# Tuning a nanobody against CutA

A tryptophan juts from one strand of the divalent-cation tolerance protein CutA, from Pseudomonadota, offering a broad, flat ring to lean on. Our starting binder, a 122-residue nanobody, rests two prolines against it.

Target sequence: MSEVLLVVTNLPDRASAERVAEALVIQRVAACVNVLAECVSIYRWEGKLEHANEVPLLIKTTRAAYPKLEVALRKLHPYELPEIIALPVDTGLPEYLNWVVQETQTGNQA

Starting nanobody: EVQLVESGGGVVQPGRSLRLSCAASGFTIILYLMHWVRQAPGKGLEWIGNIKYAGFTKYNPSLKSLVTISRDDSTNTLYLQMNSLRAEDTAIYYCARTKAPPHRPSGGFDSWGKGTLVTVSS

Predicted complex (target, then binder):
């Protein structure tokens, strides 16, 4: 089990998704963010079935950076209750995983 | 049943501070977007600010130096601290709730209280 997390969140449109993705990388709380094609989210709300068009983000980060990532997302995200789900990365290309760790070290030593 | 009950209003002199309370029942306030709004005599509603379920606050820019919103999760109570009160701050103060859907921006208020009157008298 690596220290890398894949975090999923959804934004309402491409412009907001790209803006959030850039901010997360600039703040070094994510090494890389994929801005995906639009999807349809289907969910129940107040007893009714709703459909929403959203733009998913795949965020590569680490367990160590996740608390700061979550804070940054809550400040940047236009929803009051955003979807933020973290999945552990079990394995991957070692050089890539190490790069993710390096890029998210906002470490107090720097 | 969802209920919001404001308290702490009254007559206060200019320059003083006042803390208002909003007791919530029928729901857990930390799971909702909670707001303070006010209505001065003869005026429309003025949004003061809100607090999100993670404790993040947002304020009306014209009021942000004068007010602080907080909450006590153990008593399910929302607070508004107001400082340096002026005659212009005379109003009925309301707390309000917005449900926060997970896949779209939040809508308008779905519940609010009867309000508490604050009179700033010189």
């Amino acid at each position: 089990m690596s220290e890398v997390l894949l975090v999923v969140t959804n934004l309402p449109d491409r412009a907001s998704a790209e803006r959030v993705a850039e901010a997360l990388v600039i703040q070094r709380v994510a090494a890389c963010v994929n801005v995906l094609a639009e999807c349809v989210s289907i969910y129940r709300w107040e007893g009714k079935l709703e459909h929403a068009n959203e733009v998913p983000l795949l965020i590569k980060t680490t367990r160590a950076a996740y608390p700061k990532l979550e804070v940054a997302l809550r400040k940047l995200h236009p929803y009051e209750l955003p979807e933020i789900i973290a999945l552990p990365v079990d394995t991957g290309l070692p050089e890539y995983l190490n790069w993710v760790v390096q890029e998210t070290q906002t470490g107090n030593q720097a | 049943e969802v209920q919001l009950v404001e308290s702490g209003g009254g007559v206060v002199q200019p320059g003083r501070s006042l803390r208002l309370s909003c007791a919530a029942s029928g729901f857990t306030i930390i799971l909702y977007l909670m707001h303070w709004v006010r209505q001065a005599p003869g005026k429309g509603l003025e949004w003061i600010g809100n607090i999100k379920y993670a404790g993040f606050t947002k304020y009306n820019p014209s009021l942000k130096s004068l007010v602080t919103i907080s909450r006590d999760d153990s008593t399910n109570t929302l607070y508004l601290q107001m400082n340096s009160l002026r005659a212009e701050d005379t109003a009925i103060y309301y707390c309000a709730r917005t449900k926060a859907p997970p896949h779209r921006p939040s809508g308008g208020f779905d519940s609010w209280g009867k309000g508490t009157l604050v009179t700033v008298s010189s």

Every structure here is computed, and every effect comes from a model's assessment of the interface rather than a measurement.

That tryptophan is CutA's Trp45, and the site around it mixes tyrosines, glutamates and a helix bearing Arg74 and Lys75. The nanobody reaches it with its binding loops, CDR1, CDR2 and CDR3. All mutations are in the nanobody, and numbering runs sequentially along each chain rather than following an antibody scheme.

## Trial 1: alanine 54 to aspartate, threonine 98 to serine

Compared with the starting design, the binder carrying Asp54 and Ser98 shows a gain in predicted affinity. In CDR2, Ala54 only grazes CutA's Arg74, whereas the negatively charged aspartate forms a salt bridge with it. Position 98, in CDR3, has no lasting contact before or after, so the bridge is the likelier explanation, though the binder's Asn50 and Lys58 also gain contacts. Both mutations carry forward.

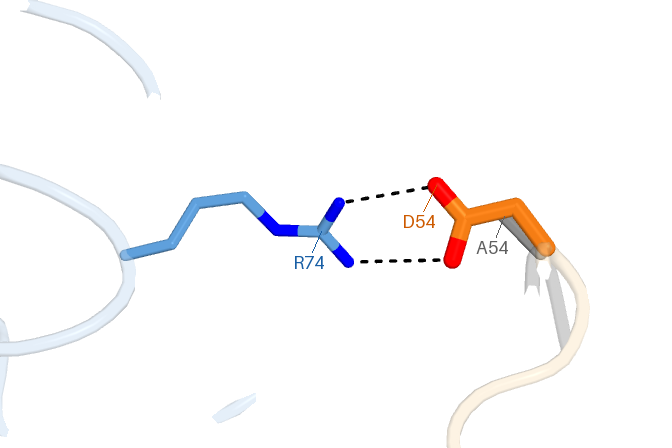
Alanine 54 to aspartate beside CutA's Arg74, with the old side chain gray, the new one orange and the target blue. Only one of the repeated predictions is pictured each time, with dashes for its possible hydrogen bonds; the description keeps to bonds found in a majority of the models.

## Trial 2: lysine 52 to tryptophan, proline 105 to valine

Against the best design so far, this variant ranks about equally for predicted binding. In CDR2, Trp52 trades lysine's salt bridge to CutA's Glu80 for broader packing across the target's Arg74, Glu80 and Leu81. In CDR3, Val105 keeps proline's contact with CutA's Tyr79 and adds a backbone hydrogen bond, while the binder's Asn50 and His103 each lose a hydrogen bond. Gains and losses may cancel, and neither mutation is kept.

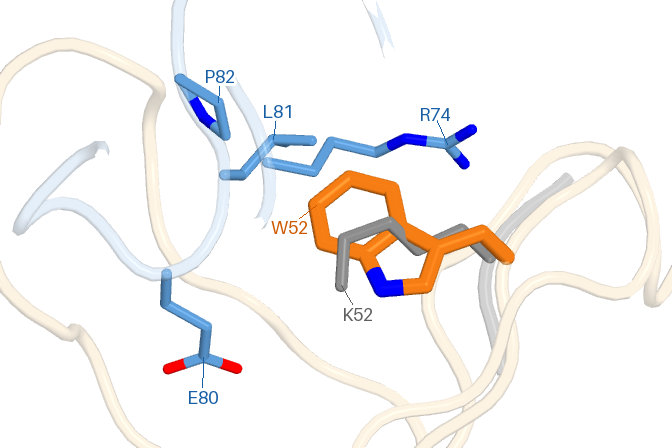
Lysine 52 to tryptophan among CutA's Arg74, Glu80 and Leu81.

## Trial 3: proline 102 to lysine, arginine 104 to lysine

These two CDR3 lysines make the modelled binder far less sticky toward CutA. Beforehand, Pro102 nestles against the target's Trp45 and Leu81, and Arg104 pairs with its Glu50. The variant cannot be placed reliably, so its contacts are unknown, but a flexible, charged lysine seems a poor match for proline's greasy perch. Both mutations are dropped.

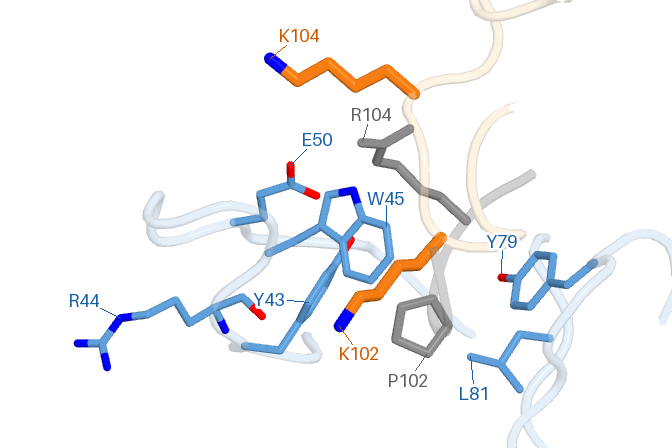
Proline 102 and arginine 104 to lysine, overlaid on the earlier pose near CutA's Trp45, Glu50 and Leu81.

## Trial 4: phenylalanine 56 to leucine, proline 102 to glycine

The binder carrying Leu56 and Gly102 shows a large loss of predicted affinity relative to the best design so far. It gives up a CDR2 aromatic ring that lies against CutA's Arg74, along with the proline on the target's Trp45. No dependable complex emerges. Glycine may both remove packing and loosen the loop, but either mutation could be responsible, and neither stays.

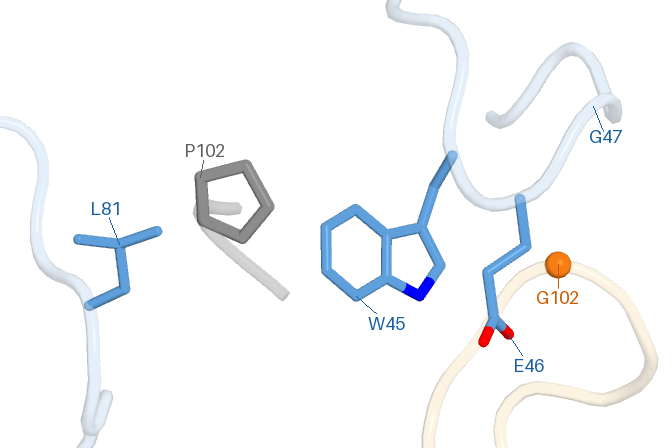
Proline 102 to glycine, overlaid on the earlier pose near CutA's Trp45 and Leu81.

## Trial 5: histidine 103 to alanine, proline 105 to tryptophan

This CDR3 variant ranks far below the best design so far for predicted binding. His103 touches CutA's Tyr43 and hydrogen-bonds to its Glu54, a bond alanine's methyl group cannot make. Tryptophan may also be too bulky for Pro105's spot against the target's Tyr79. The model finds no convincing arrangement, and the pair is discarded.

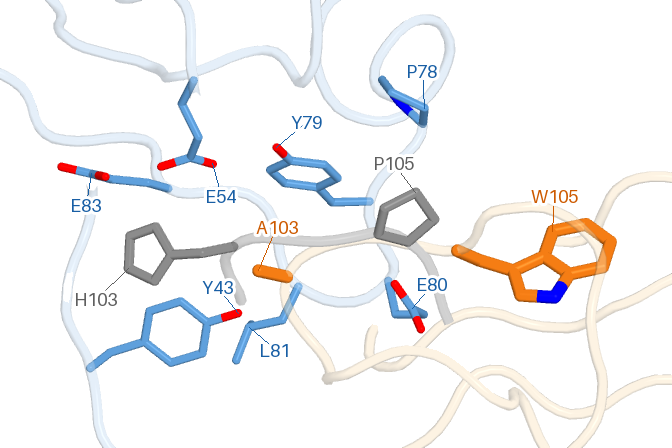
Histidine 103 to alanine and proline 105 to tryptophan, near CutA's Tyr43, Glu54 and Tyr79.

## Trial 6: methionine 34 to isoleucine, proline 101 to arginine

Together, Ile34 and Arg101 render the binder stickier in the prediction. In CDR3, Pro101 simply rests on CutA's Trp45. Arginine keeps that contact and adds a salt bridge to the target's Glu50, a hydrogen bond to its Tyr43 and a backbone-to-backbone bond with its Leu81. These plausibly outweigh the losses, which include the salt bridge from the binder's Lys52. Position 34, in CDR1, makes no steady contact either way. Both mutations carry forward.

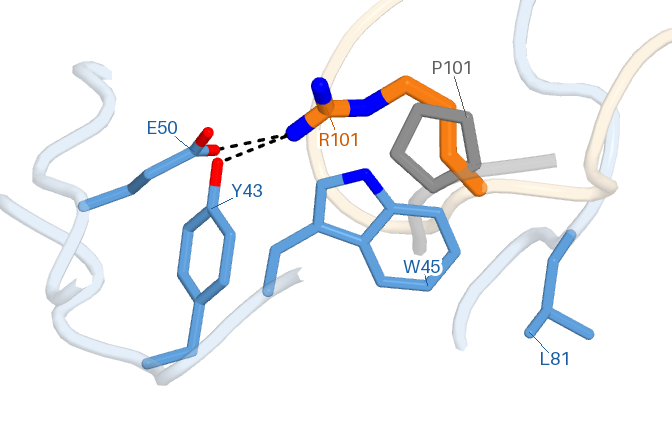
Proline 101 to arginine among CutA's Tyr43, Trp45, Glu50 and Leu81.

## Trial 7: lysine 99 to tyrosine, histidine 103 to tyrosine

Compared with the best design so far, the binder carrying these CDR3 tyrosines shows a steep drop in predicted affinity. Tyr99 still touches CutA's Trp45 but loses lysine's salt bridge to its Glu46. Tyr103 still touches the target's Tyr43 but loses histidine's hydrogen bond to its Glu54. Aromatic packing apparently cannot replace partners for these glutamates, and neither mutation is kept.

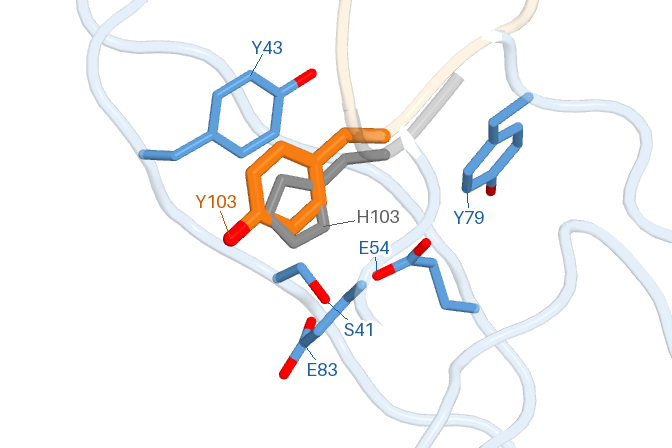
Histidine 103 to tyrosine near CutA's Ser41, Tyr43 and Glu54.

## Trial 8: lysine 52 to arginine, proline 105 to valine

The variant with Arg52 and Val105 ranks roughly level with the best design so far for computed binding. Like lysine, Arg52 hydrogen-bonds to the backbone of CutA's Glu80 and holds a positive charge near the target's similarly charged Arg74. Valine takes over proline's contact with CutA's Tyr79. Little changes chemically, and the pair is set aside.

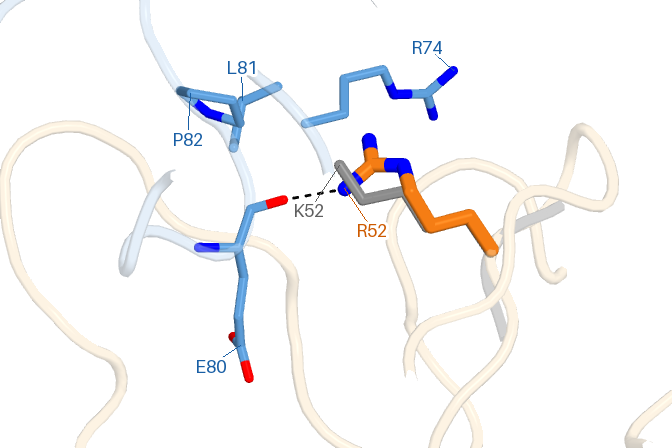
Lysine 52 to arginine near CutA's Arg74 and Glu80.

## Trial 9: lysine 58 to arginine, alanine 100 to valine

Arg58 and Val100 are predicted to make the binder less sticky. In CDR2, Arg58 exchanges packing against CutA's Lys75 for extra hydrogen bonds to the target's backbone. In CDR3, Val100 keeps alanine's contact with CutA's Glu80 and also reaches its Leu81, while the binder's Ser106 loses a hydrogen bond to that glutamate. These mixed changes do not clearly explain the decline. Both mutations are dropped.

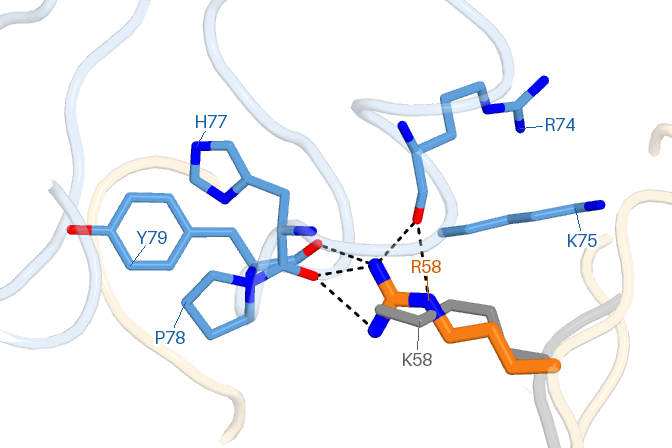
Lysine 58 to arginine near CutA's Arg74, Lys75, His77 and Tyr79.

## Trial 10: arginine 101 to glutamate, histidine 103 to tyrosine

The binder carrying Glu101 and Tyr103 shows much lower predicted affinity than the best design so far. Its placement is uncertain, but glutamate would probably repel CutA's Glu50, arginine's former partner. Tyr103 also removes the histidine that bonds to the target's Glu54. Neither mutation stays.

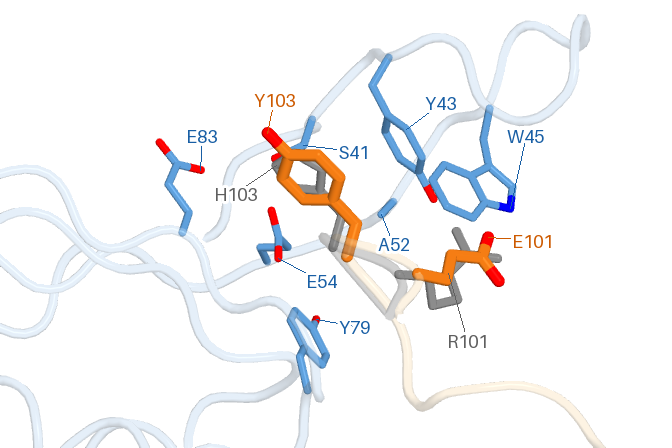
Arginine 101 to glutamate and histidine 103 to tyrosine, near CutA's Tyr43, Trp45 and Glu54.

## Trial 11: phenylalanine 56 to asparagine, arginine 104 to serine

Set against the best design so far, this variant ranks far lower for predicted binding. Phe56 by now covers Val71, Arg74 and Lys75 on CutA's helix, and Arg104 hydrogen-bonds to the backbone of the target's His51. Smaller polar replacements probably lack the surface and reach for those jobs, though there is no trustworthy pose to check. The pair is discarded.

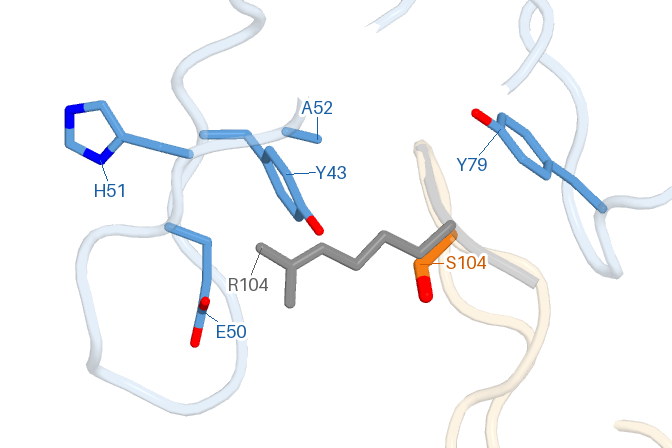
Arginine 104 to serine near CutA's Glu50 and His51.

## Trial 12: tyrosine 32 to histidine, arginine 101 to proline

His32 and Pro101 leave the modelled binder far less sticky, with no settled position on CutA. Losing arginine's bonds to the target's Tyr43 and Glu50 probably hurts. Yet earlier designs tolerate Pro101, and Tyr32 in CDR1 has no steady target contact, so contacts alone do not explain the size of the fall. Neither mutation is kept.

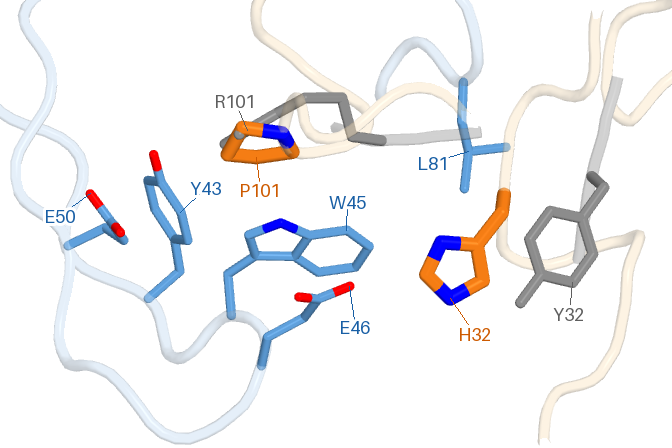
Tyrosine 32 to histidine and arginine 101 to proline, near CutA's Trp45, Glu46 and Glu50.

## Trial 13: phenylalanine 56 to tryptophan, arginine 101 to tyrosine

Relative to the best design so far, the binder carrying Trp56 and Tyr101 loses predicted affinity. Tyr101 preserves the packing on CutA's Trp45 but none of arginine's polar bonds, and Trp56 stays on the helix but no longer touches the target's Lys75. New contacts elsewhere, including a salt bridge from the binder's Lys58 to CutA's Glu80, apparently fail to compensate. Both mutations are dropped.

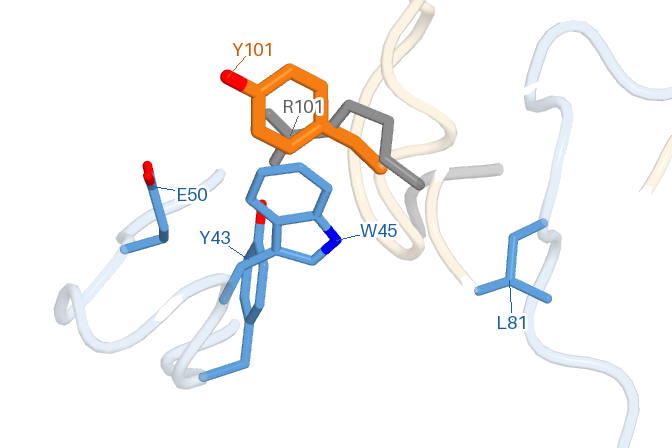
Arginine 101 to tyrosine among CutA's Tyr43, Trp45 and Glu50.

## Trial 14: phenylalanine 56 to aspartate, histidine 103 to leucine

The variant with Asp56 and Leu103 ranks far beneath the best design so far for computed binding. Aspartate removes the ring lying along CutA's helix, and leucine's side chain cannot hydrogen-bond to the target's Glu54. Either loss could matter, but the predicted complex is too uncertain to say. The pair is set aside.

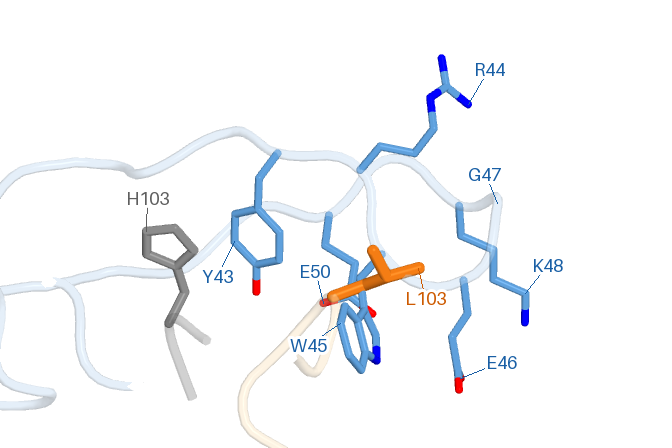
Histidine 103 to leucine, overlaid on the earlier pose with CutA's Tyr43, Trp45 and Glu50.

## Trial 15: isoleucine 29 to serine, lysine 52 to tryptophan

Ser29 and Trp52 are predicted to make the binder stickier. Trp52 retains lysine's hydrogen bond to the backbone of CutA's Glu80, packs against that residue and removes a positive charge beside the target's Arg74. Position 29, in CDR1, has no lasting contact in either form.

Why does Trp52 only tie in trial 2? There it costs a salt bridge that Lys52 has since lost, which may explain the difference, although the accompanying mutation differs too. Both mutations carry forward.

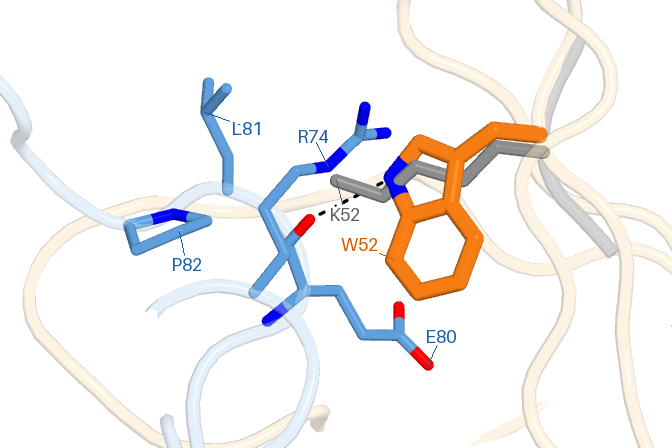
Lysine 52 to tryptophan beside CutA's Arg74, Glu80 and Leu81.

## Trial 16: arginine 101 to valine, proline 105 to valine

Compared with the best design so far, the binder carrying both valines shows a loss of predicted affinity. Val101 touches CutA's Trp45 but forfeits arginine's salt bridge and hydrogen bonds. Val105 stays against the target's Tyr79 and adds a backbone bond to its Glu80. Since Val105 appears in two earlier ties, position 101 is the likelier cause. Neither mutation is kept.

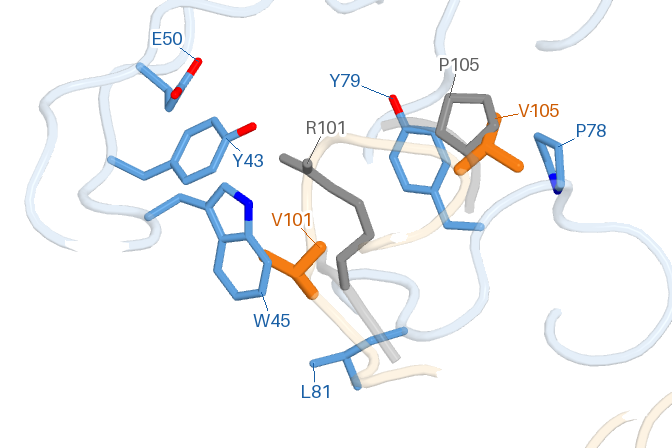
Arginine 101 and proline 105 to valine, near CutA's Trp45, Glu50 and Tyr79.

## What CutA wants from a binder

The best design overall comes from trial 15 and ranks far above the start for predicted binding. It carries Ser29, Ile34, Trp52, Asp54, Ser98 and Arg101.

Final nanobody: EVQLVESGGGVVQPGRSLRLSCAASGFTSILYLIHWVRQAPGKGLEWIGNIWYDGFTKYNPSLKSLVTISRDDSTNTLYLQMNSLRAEDTAIYYCARSKARPHRPSGGFDSWGKGTLVTVSS

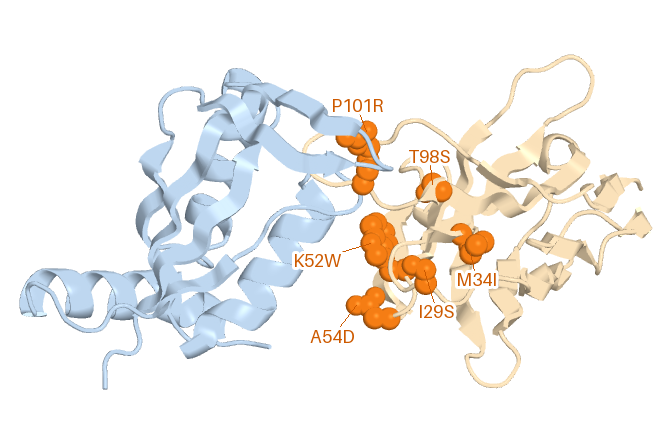
The final complex, with CutA pale blue, the nanobody pale orange and the mutated side chains as orange spheres.

Because the mutations come in pairs, each position's role is an inference. In CDR3, the predictions favor side chains that both lie against CutA's aromatic rings and partner its glutamates. Arg101 and Lys99 touch the target's Trp45 while pairing with its Glu50 and Glu46, respectively, and His103 touches the target's Tyr43 while bonding to its Glu54. Compact Pro102 and long, hydrogen-bonding Arg104 look worth preserving, while position 105 appears to accept proline or valine.

In CDR2, the predictions favor an acid at 54 facing CutA's Arg74, phenylalanine at 56 along the helix and, in the final setting, an uncharged tryptophan at 52 against the target's Glu80. They disfavor variants that put small polar residues at 56, replace Pro102 or His103, or exchange Arg101 for an acid or a side chain that only packs.